# A nanobody against an actinomycete XRE family regulator

The target was an XRE family transcriptional regulator from Actinomycetes.

Target sequence: MADASPEYLSIYGTLFLAGAVAAARDEDRAAVRAYLEEADESARRLGGDANHLWTAFGPTNVAIHRVTTAMDLGDVQVAIDLGPQLDTSALPTERRVRHAMETARALSAWNRTDEALSTLLDAERIAPEQVRHHALSRRFVQTWMRRGRRKPSFELAGLAQRVHVTASPL

Starting nanobody, numbered sequentially rather than by an antibody scheme: EVQLVESGGGLVQPGGSLRLSCAASDYSINFNIMGWYRQAPGKGREFVAAITRDGKPIYADSVKGRFTISRDNSKNTVYLQMNSLRAEDTAVYYCAAIDTSGGFSDYWGQGTQVTVSS

In silico complex, binder last:
Amino acid sequence: MADASPEYLSIYGTLFLAGAVAAARDEDRAAVRAYLEEADESARRLGGDANHLWTAFGPTNVAIHRVTTAMDLGDVQVAIDLGPQLDTSALPTERRVRHAMETARALSAWNRTDEALSTLLDAERIAPEQVRHHALSRRFVQTWMRRGRRKPSFELAGLAQRVHVTASPL
Amino acid sequence: EVQLVESGGGLVQPGGSLRLSCAASDYSINFNIMGWYRQAPGKGREFVAAITRDGKPIYADSVKGRFTISRDNSKNTVYLQMNSLRAEDTAVYYCAAIDTSGGFSDYWGQGTQVTVSS
């Protein structure tokens, strides 16, 4: 389909991104690579980030999926090399926050706790309710309070209160 | 809780037909791309067919002309009509509801086995 419409390219690419995520959960590295290559080809043909049929498909969304699949495969270093560098400012708020939380997960797994906290706090400023009510946010705070000094920073303590973490996990 | 449940798989001879169904519960599929993927033994998961929310089908080259995807939003169900089945179509077939707004909240069924054998 050499001259497919932008709508077709966006849907086709999105189908292959969904396949990549499924393949990563199956621990099938060859399939992940193949799906991401197909999605990348579709993004190249599309020529930039767009939102055809509400897909938010384009090169940035492909890169977000590289980070997600890397984390699902346990390739944490790949995720921290890519995640913080992505400029997602043109994407919908929900997509930006989701990427930030995945980046924080990668940074936390690599024991870069201050950077992970900063990333999550930035996401909270953008979408407070999405971050504060997310189960992953509570897990981050519990983990970081265990790693930290005896007294958490003002920022971590404040976040802990906002996500309702008061003591060690039950 | 969201569940996608595939049905209609089974054993069929080459040249035969099967109709797969995927019914969603606790979730409206009205605004999703619905898709079918398959996984043969020892192979990676492969895209088969998808249908947009307005009914436009997309097929992998390997199934064009033999498979037809359709959706019935009133029954919250998507179908895959498979005709002229071949041994290479043997696989577990998975239904997917693809959330285009985020790309990370996709739902997948448990799969239904299709075996094409003489």

Every structure and every verdict on binding here came from computation, not from experimental measurement.

## CDR3 at positions 98 and 102

When I98L was modeled on the starting design, which served as the first reference, the complex was greatly destabilized. The binder's I98 had rested against target A18, whereas the leucine mutant could not be placed on the target with confidence. The old contact did not explain so large an effect from moving a branch in the side chain, and isoleucine stayed.

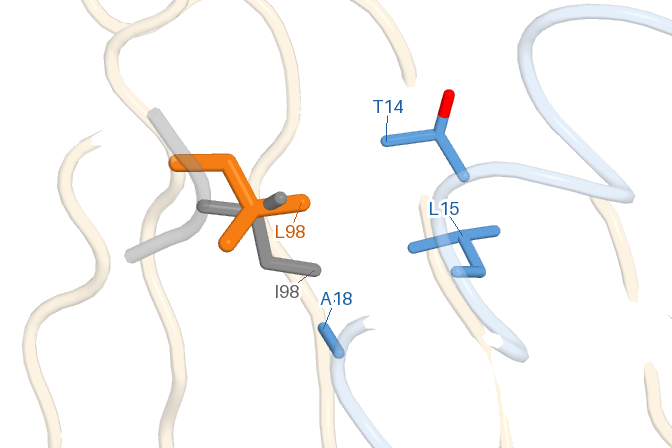
I98L beside target T14, L15 and A18, with the old side chain in gray, the new one in orange and target residues in blue. Here and below, any dashes link polar atoms that lie close in one sampled model; the text follows the consensus of the predictions, so the two can differ.

With G102P, the predicted association with the target seemed to deteriorate. The binder's G102 had made a backbone hydrogen bond to target R98, and proline held no lasting contact. Proline restricts the backbone and has no amide hydrogen, so it may have denied the loop a conformation that glycine allowed.

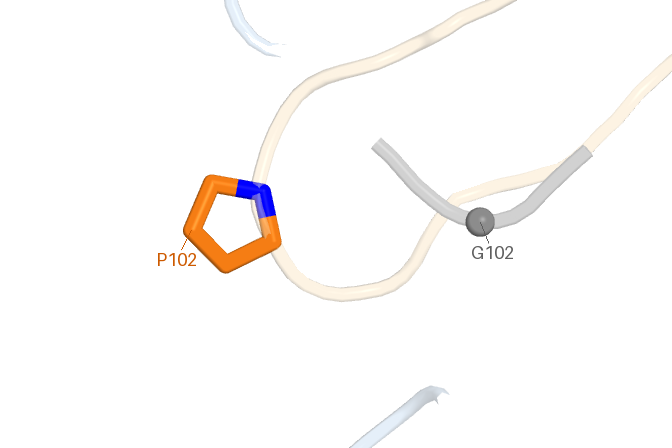
G102P, with the old binder laid onto the new pose and no target residue near enough to draw.

The G102L mutant's predicted affinity probably sank below that of the reference too. The bond from glycine to target R98 gave way to a model with no reliable binding orientation. Since both a rigid ring and a flexible side chain did worse, I suspect this turn benefited from glycine's small size or backbone freedom. G102 was kept.

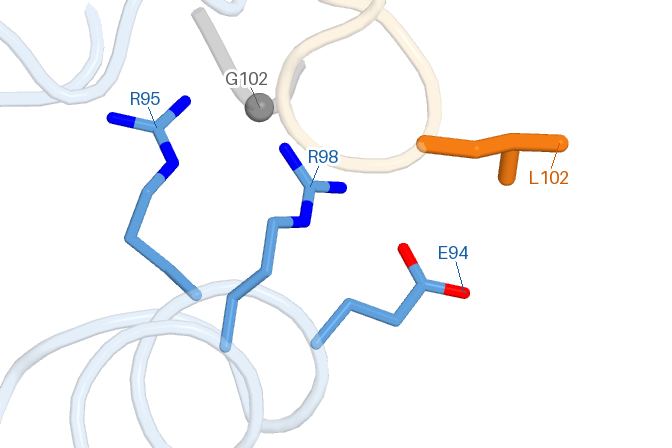
G102L laid onto the earlier design's pose, with target E94, R95 and R98.

## The CDR2 rim

When K56L was modeled, the complex was stabilized, and this mutant became the reference. The binder's K56 had no persistent partner, while leucine just grazed target Y8. Replacing a charge with a hydrocarbon beside an aromatic ring may have helped, although such light contact hardly accounted for the gain.

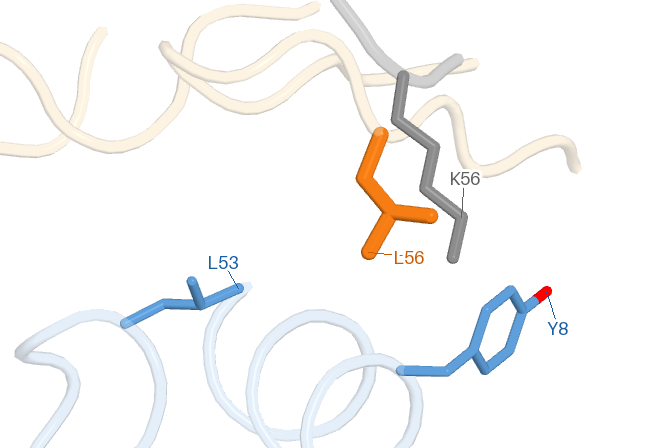
K56L with target Y8 and L53.

## The base of CDR3

With D106E, the modeled association seemed to improve, and the change was carried forward alongside K56L. The binder's D106 had only brushed target A18. Glutamate, one methylene longer, lay against target V21 and formed a salt bridge with target R25, which suggested that the same charge did better with more reach.

The rest of the loop adjusted as well. The binder's G102 and G103 gained backbone hydrogen bonds to target R95 and R98, respectively, and its F104 traded packing against target R98 for packing against target T14.

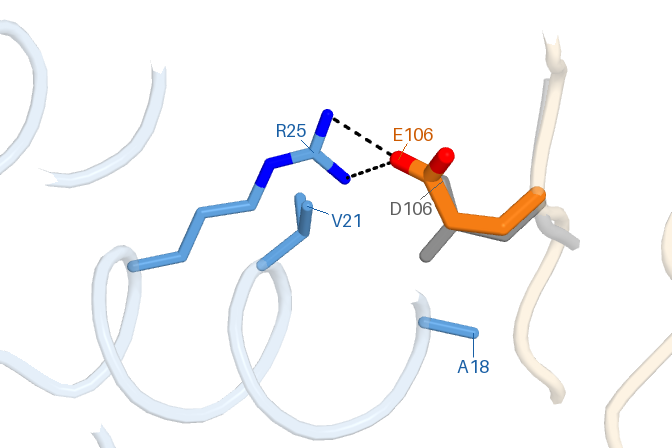
D106E with target A18, V21 and R25.

## CDR1 at position 33

The I33Y mutant's computed affinity probably fell far below that of the reference. The binder's I33 had nestled against target I11, T14 and L15, a largely nonpolar patch on one helix. With tyrosine there, no dependable pose emerged. A long aromatic side chain with a polar tip was presumably too much for a site that suited a compact aliphatic one.

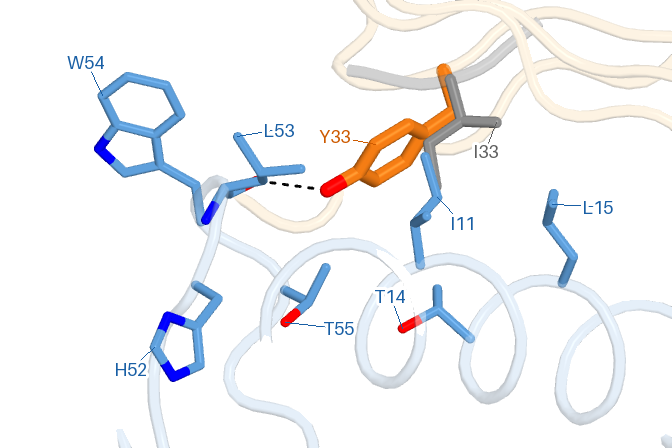
I33Y among target I11, T14, L15 and H52 through T55.

## CDR3 against the target helices and loop

When F104W was modeled, the stability of the complex was essentially unaffected, so the reference stood. The binder's F104 had packed among target T14, A18, H65 and R95, with its backbone hydrogen-bonded to target R98. Tryptophan preserved most of this, reaching target L17 while giving up the packing on R95.

Nearby, the backbone bond from the binder's G103 moved from target R98 to R95, and its E106 gained contact with target A18 but lost the salt bridge. The site apparently had room for a larger ring without rewarding it.

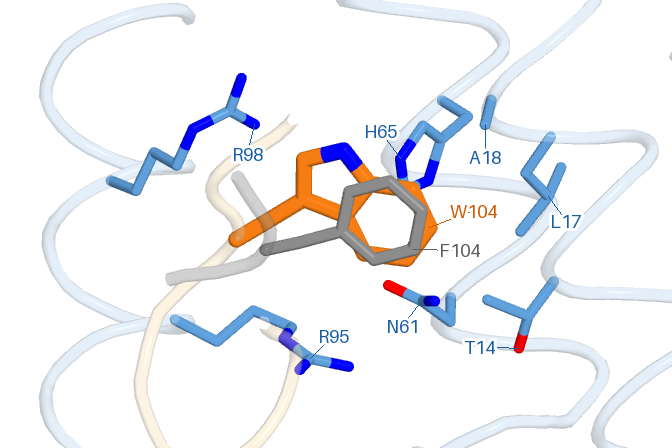
F104W with target T14, L17, A18, N61, H65, R95 and R98.

With F104P, the predicted association seemed to deteriorate sharply. Proline still touched target R95 but lost the packing on target T14, A18 and H65, along with the backbone bond to R98. The damage extended beyond CDR3: the binder's I33 left target T14, its I58 left target L15, and its F47 lost a backbone bond to target Y35. Removing the aromatic ring and constraining the backbone could both have contributed.

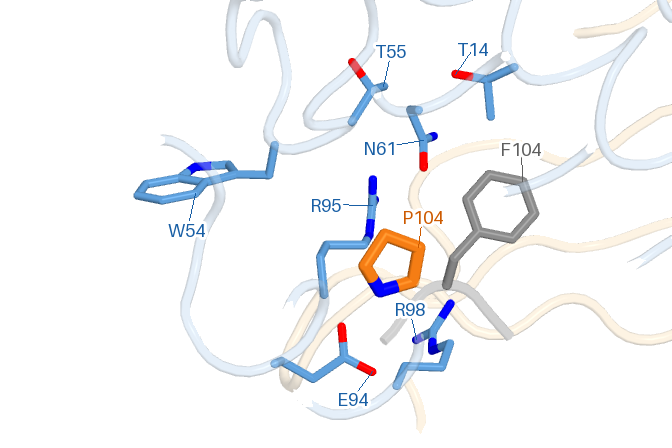
F104P with target T14, W54, T55, N61, E94, R95 and R98.

Made again, now on the K56L/D106E reference, I98L gave a predicted affinity that probably stayed level, and it was not adopted. Leucine sat on target A18 as isoleucine had. The binder's E46 lost its backbone bond to target Y35, and its G103 switched from target R98 to R95. The earlier collapse therefore seemed to depend on the surrounding sequence, with the improved interface perhaps better able to absorb a small change of shape.

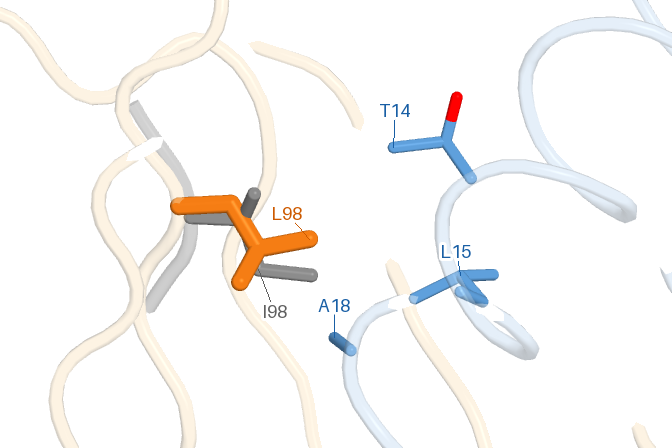
I98L with target T14, L15 and A18.

When T100Q was modeled, the complex was strongly destabilized. The binder's T100 had hydrogen-bonded to the backbone of target W54, leaned on target T55 and bonded through its own backbone to target R95. Glutamine kept only the T55 contact. The binder's N32 also lost its bond to the backbone of target L53, its I33 left target T14, and its F47 lost the bond to target Y35. Threonine's hydroxyl sits close to the main chain, and glutamine probably carried its polar group too far out to replace it.

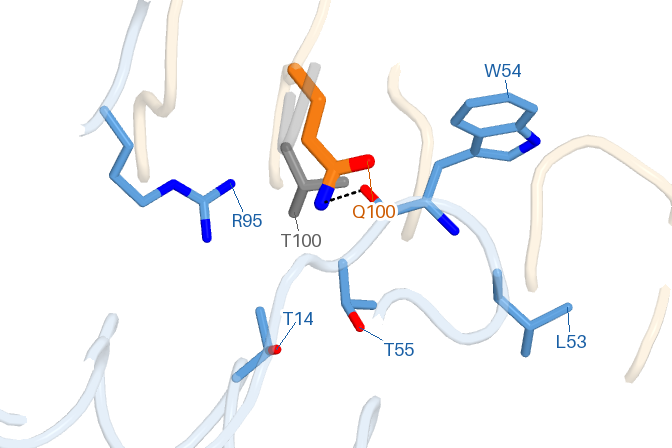
T100Q with target T14, L53, W54, T55 and R95.

## CDR2 at position 52

With T52S, the computed association seemed to hold, and the reference was unchanged. Serine still met target I11, so threonine's methyl group appeared dispensable. Elsewhere the binder's R53 gained packing on target W54, which may have offset the loss of contacts from its N32, I33 and F47 backbone to target L53, L15 and Y35, respectively.

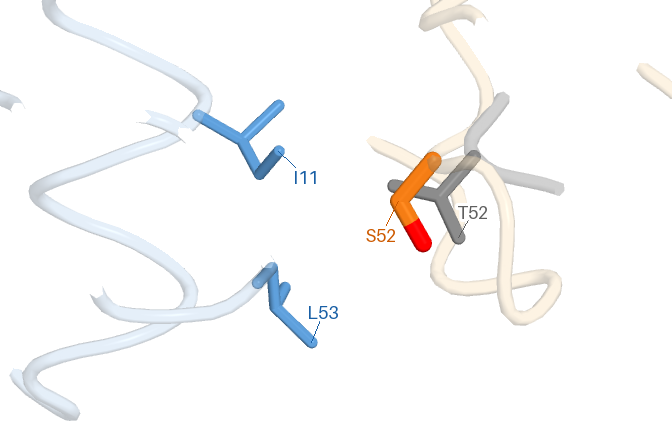
T52S with target I11 and L53.

## The CDR3 tip and CDR1

The I33V/G103T mutant's predicted affinity probably sank far below that of the reference. In CDR1, the shorter valine kept target I11 and L15 but no longer reached T14. In CDR3, threonine lay against target E94 and R98, replacing glycine's backbone hydrogen bond to R98. Either the thinner packing or the lost bond could have been costly, and neither change was tested alone.

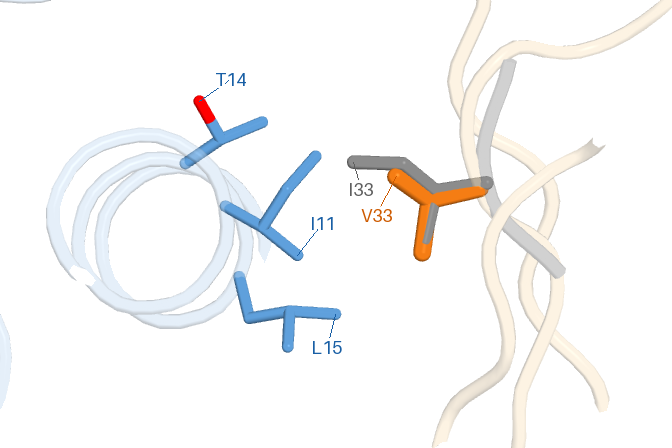
I33V with target I11, T14 and L15.

When G103F/F104Y was modeled, the complex was destabilized. The binder's F103 likewise exchanged glycine's backbone bond for packing on target E94 and R98, while Y104 retained phenylalanine's contacts except for target A18. The binder's I98 and E106 picked up target T14 and A18, respectively, but its F47 let go of target F16 and Y35, and its I58 of target L15. A bulkier tip may have shifted how the whole nanobody sat, though the two changes could not be separated.

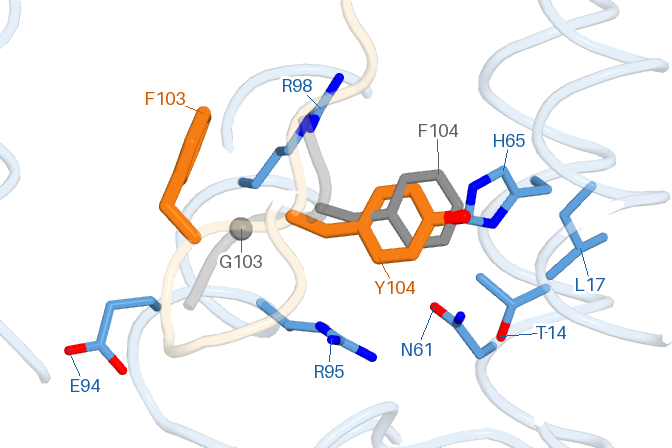
G103F/F104Y with target T14, L17, N61, H65, E94, R95 and R98.

With G103Y/F104L, the modeled association seemed to deteriorate severely. Tyrosine rested on target R95 and R98 without glycine's backbone bond, and leucine kept only target H65 from phenylalanine's former partners. Every mutant with a side chain at binder position 103 had lost that bond and done worse, but each carried a second change, so the case for glycine remained circumstantial. None of these pairs was kept.

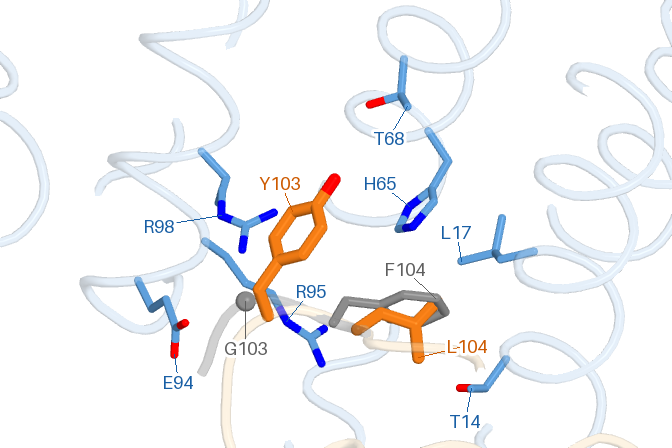
G103Y/F104L with target T14, L17, H65, T68, E94, R95 and R98.

## CDR1 and the CDR2 face

The S28T/A50G mutant's predicted affinity probably rose above that of the reference, and both changes were carried forward. Neither serine nor threonine at binder position 28 engaged the target steadily. The binder's A50 had packed against target L15, which glycine only skimmed.

Meanwhile, the binder's framework Y37 gained packing on target Y35, its G103 moved its backbone bond from target R98 to R95, and its E106 lost the salt bridge to target R25. Removing a methyl group might have let the framework settle closer, but an indirect effect of T28 was also possible.

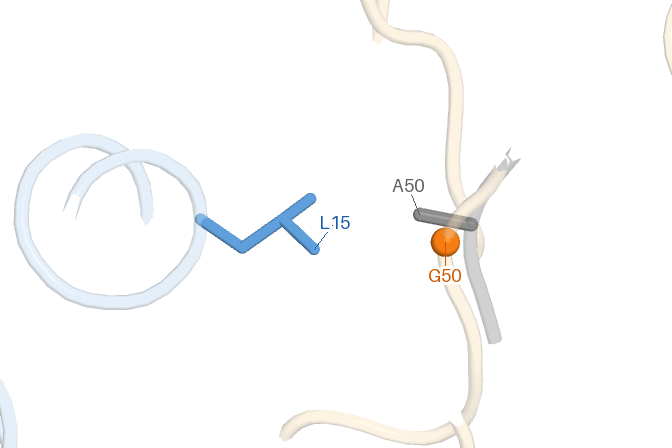
A50G with target L15.

When L56M was modeled on this new reference, the complex was about as stable as before, and leucine stayed. The binder's L56 by then had no consistent target contact. Methionine reached target I11, and the salt bridge from the binder's E106 to target R25 returned, yet these additions brought no clear benefit.

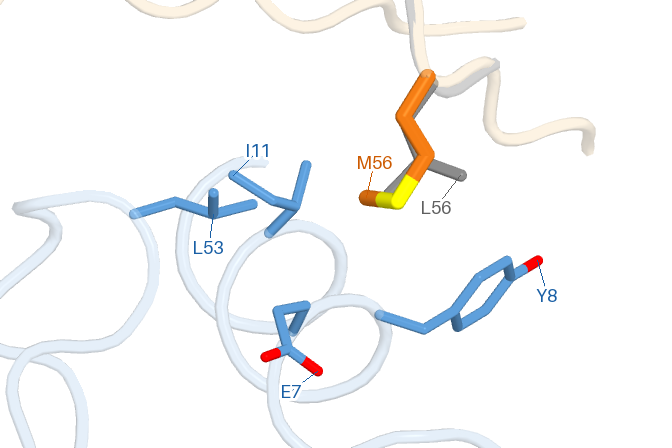
L56M with target E7, Y8, I11 and L53.

With G50R, the predicted association seemed to deteriorate drastically, and the nanobody adopted a different pose. Where glycine had skimmed target L15, arginine hydrogen-bonded to the backbones of target S108 and A109, packed against target A109 and N111, and lay near the like charge of target R147. Most likely a long, charged side chain could not be accommodated against L15 at the original site. The change was discarded.

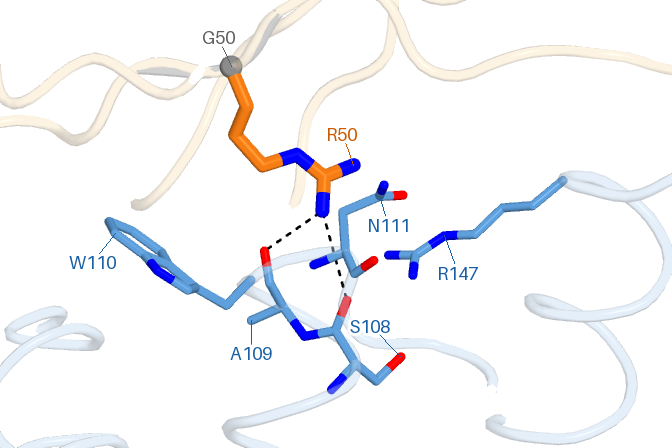
G50R, with the old binder laid onto the new pose, beside target S108, A109, W110, N111 and R147.

## The whole interface

The best design overall was S28T/A50G/K56L/D106E, which had a confidently modeled interface and was predicted to bind far better than the starting nanobody.

Final sequence: EVQLVESGGGLVQPGGSLRLSCAASDYTINFNIMGWYRQAPGKGREFVAGITRDGLPIYADSVKGRFTISRDNSKNTVYLQMNSLRAEDTAVYYCAAIDTSGGFSEYWGQGTQVTVSS

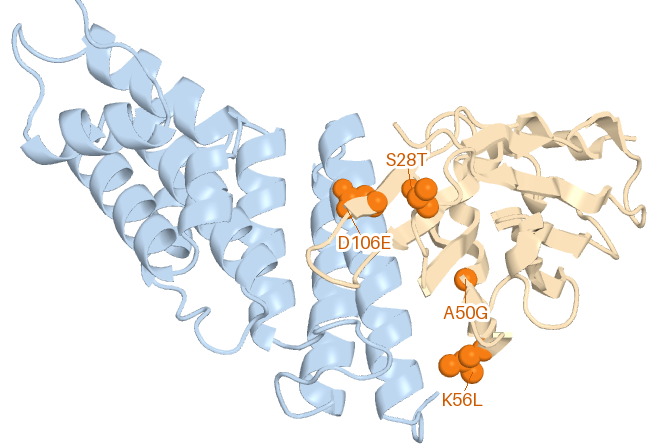
The final complex, with the target in pale blue, the binder in pale orange and the side chains that differ from the start as orange spheres.

The predictions favored a binder that covered the target helix from Y8 to A22 with hydrophobic side chains: aliphatic I33, I58 and I98, supported by aromatic F47 and W108. The framework supplied polar contacts too, with Y37 bonded to the backbone of target L15 and R45 paired with target D26, although no framework position was varied. Binder position 50, facing target L15, did best when very small.

In CDR3, the models favored threonine at 100 for its short hydrogen-bonding reach to the target loop, and an aromatic ring at 104, where phenylalanine and tryptophan served about equally. They preferred glycine at 102 and probably 103, leaving the backbone free to meet target E94, R95 and R98. Glutamate beat aspartate at 106, and its packing on target V21 persisted in the final design even though its salt bridge did not. At the CDR2 rim, leucine or methionine suited binder position 56, and threonine or serine suited 52.

The predictions argued against tyrosine at 33, arginine at 50, glutamine at 100, proline or leucine at 102 and proline at 104, and less certainly against any side chain at 103. Overall they favored closely fitted nonpolar residues on the target helix and a glycine-rich CDR3 tip against its arginines.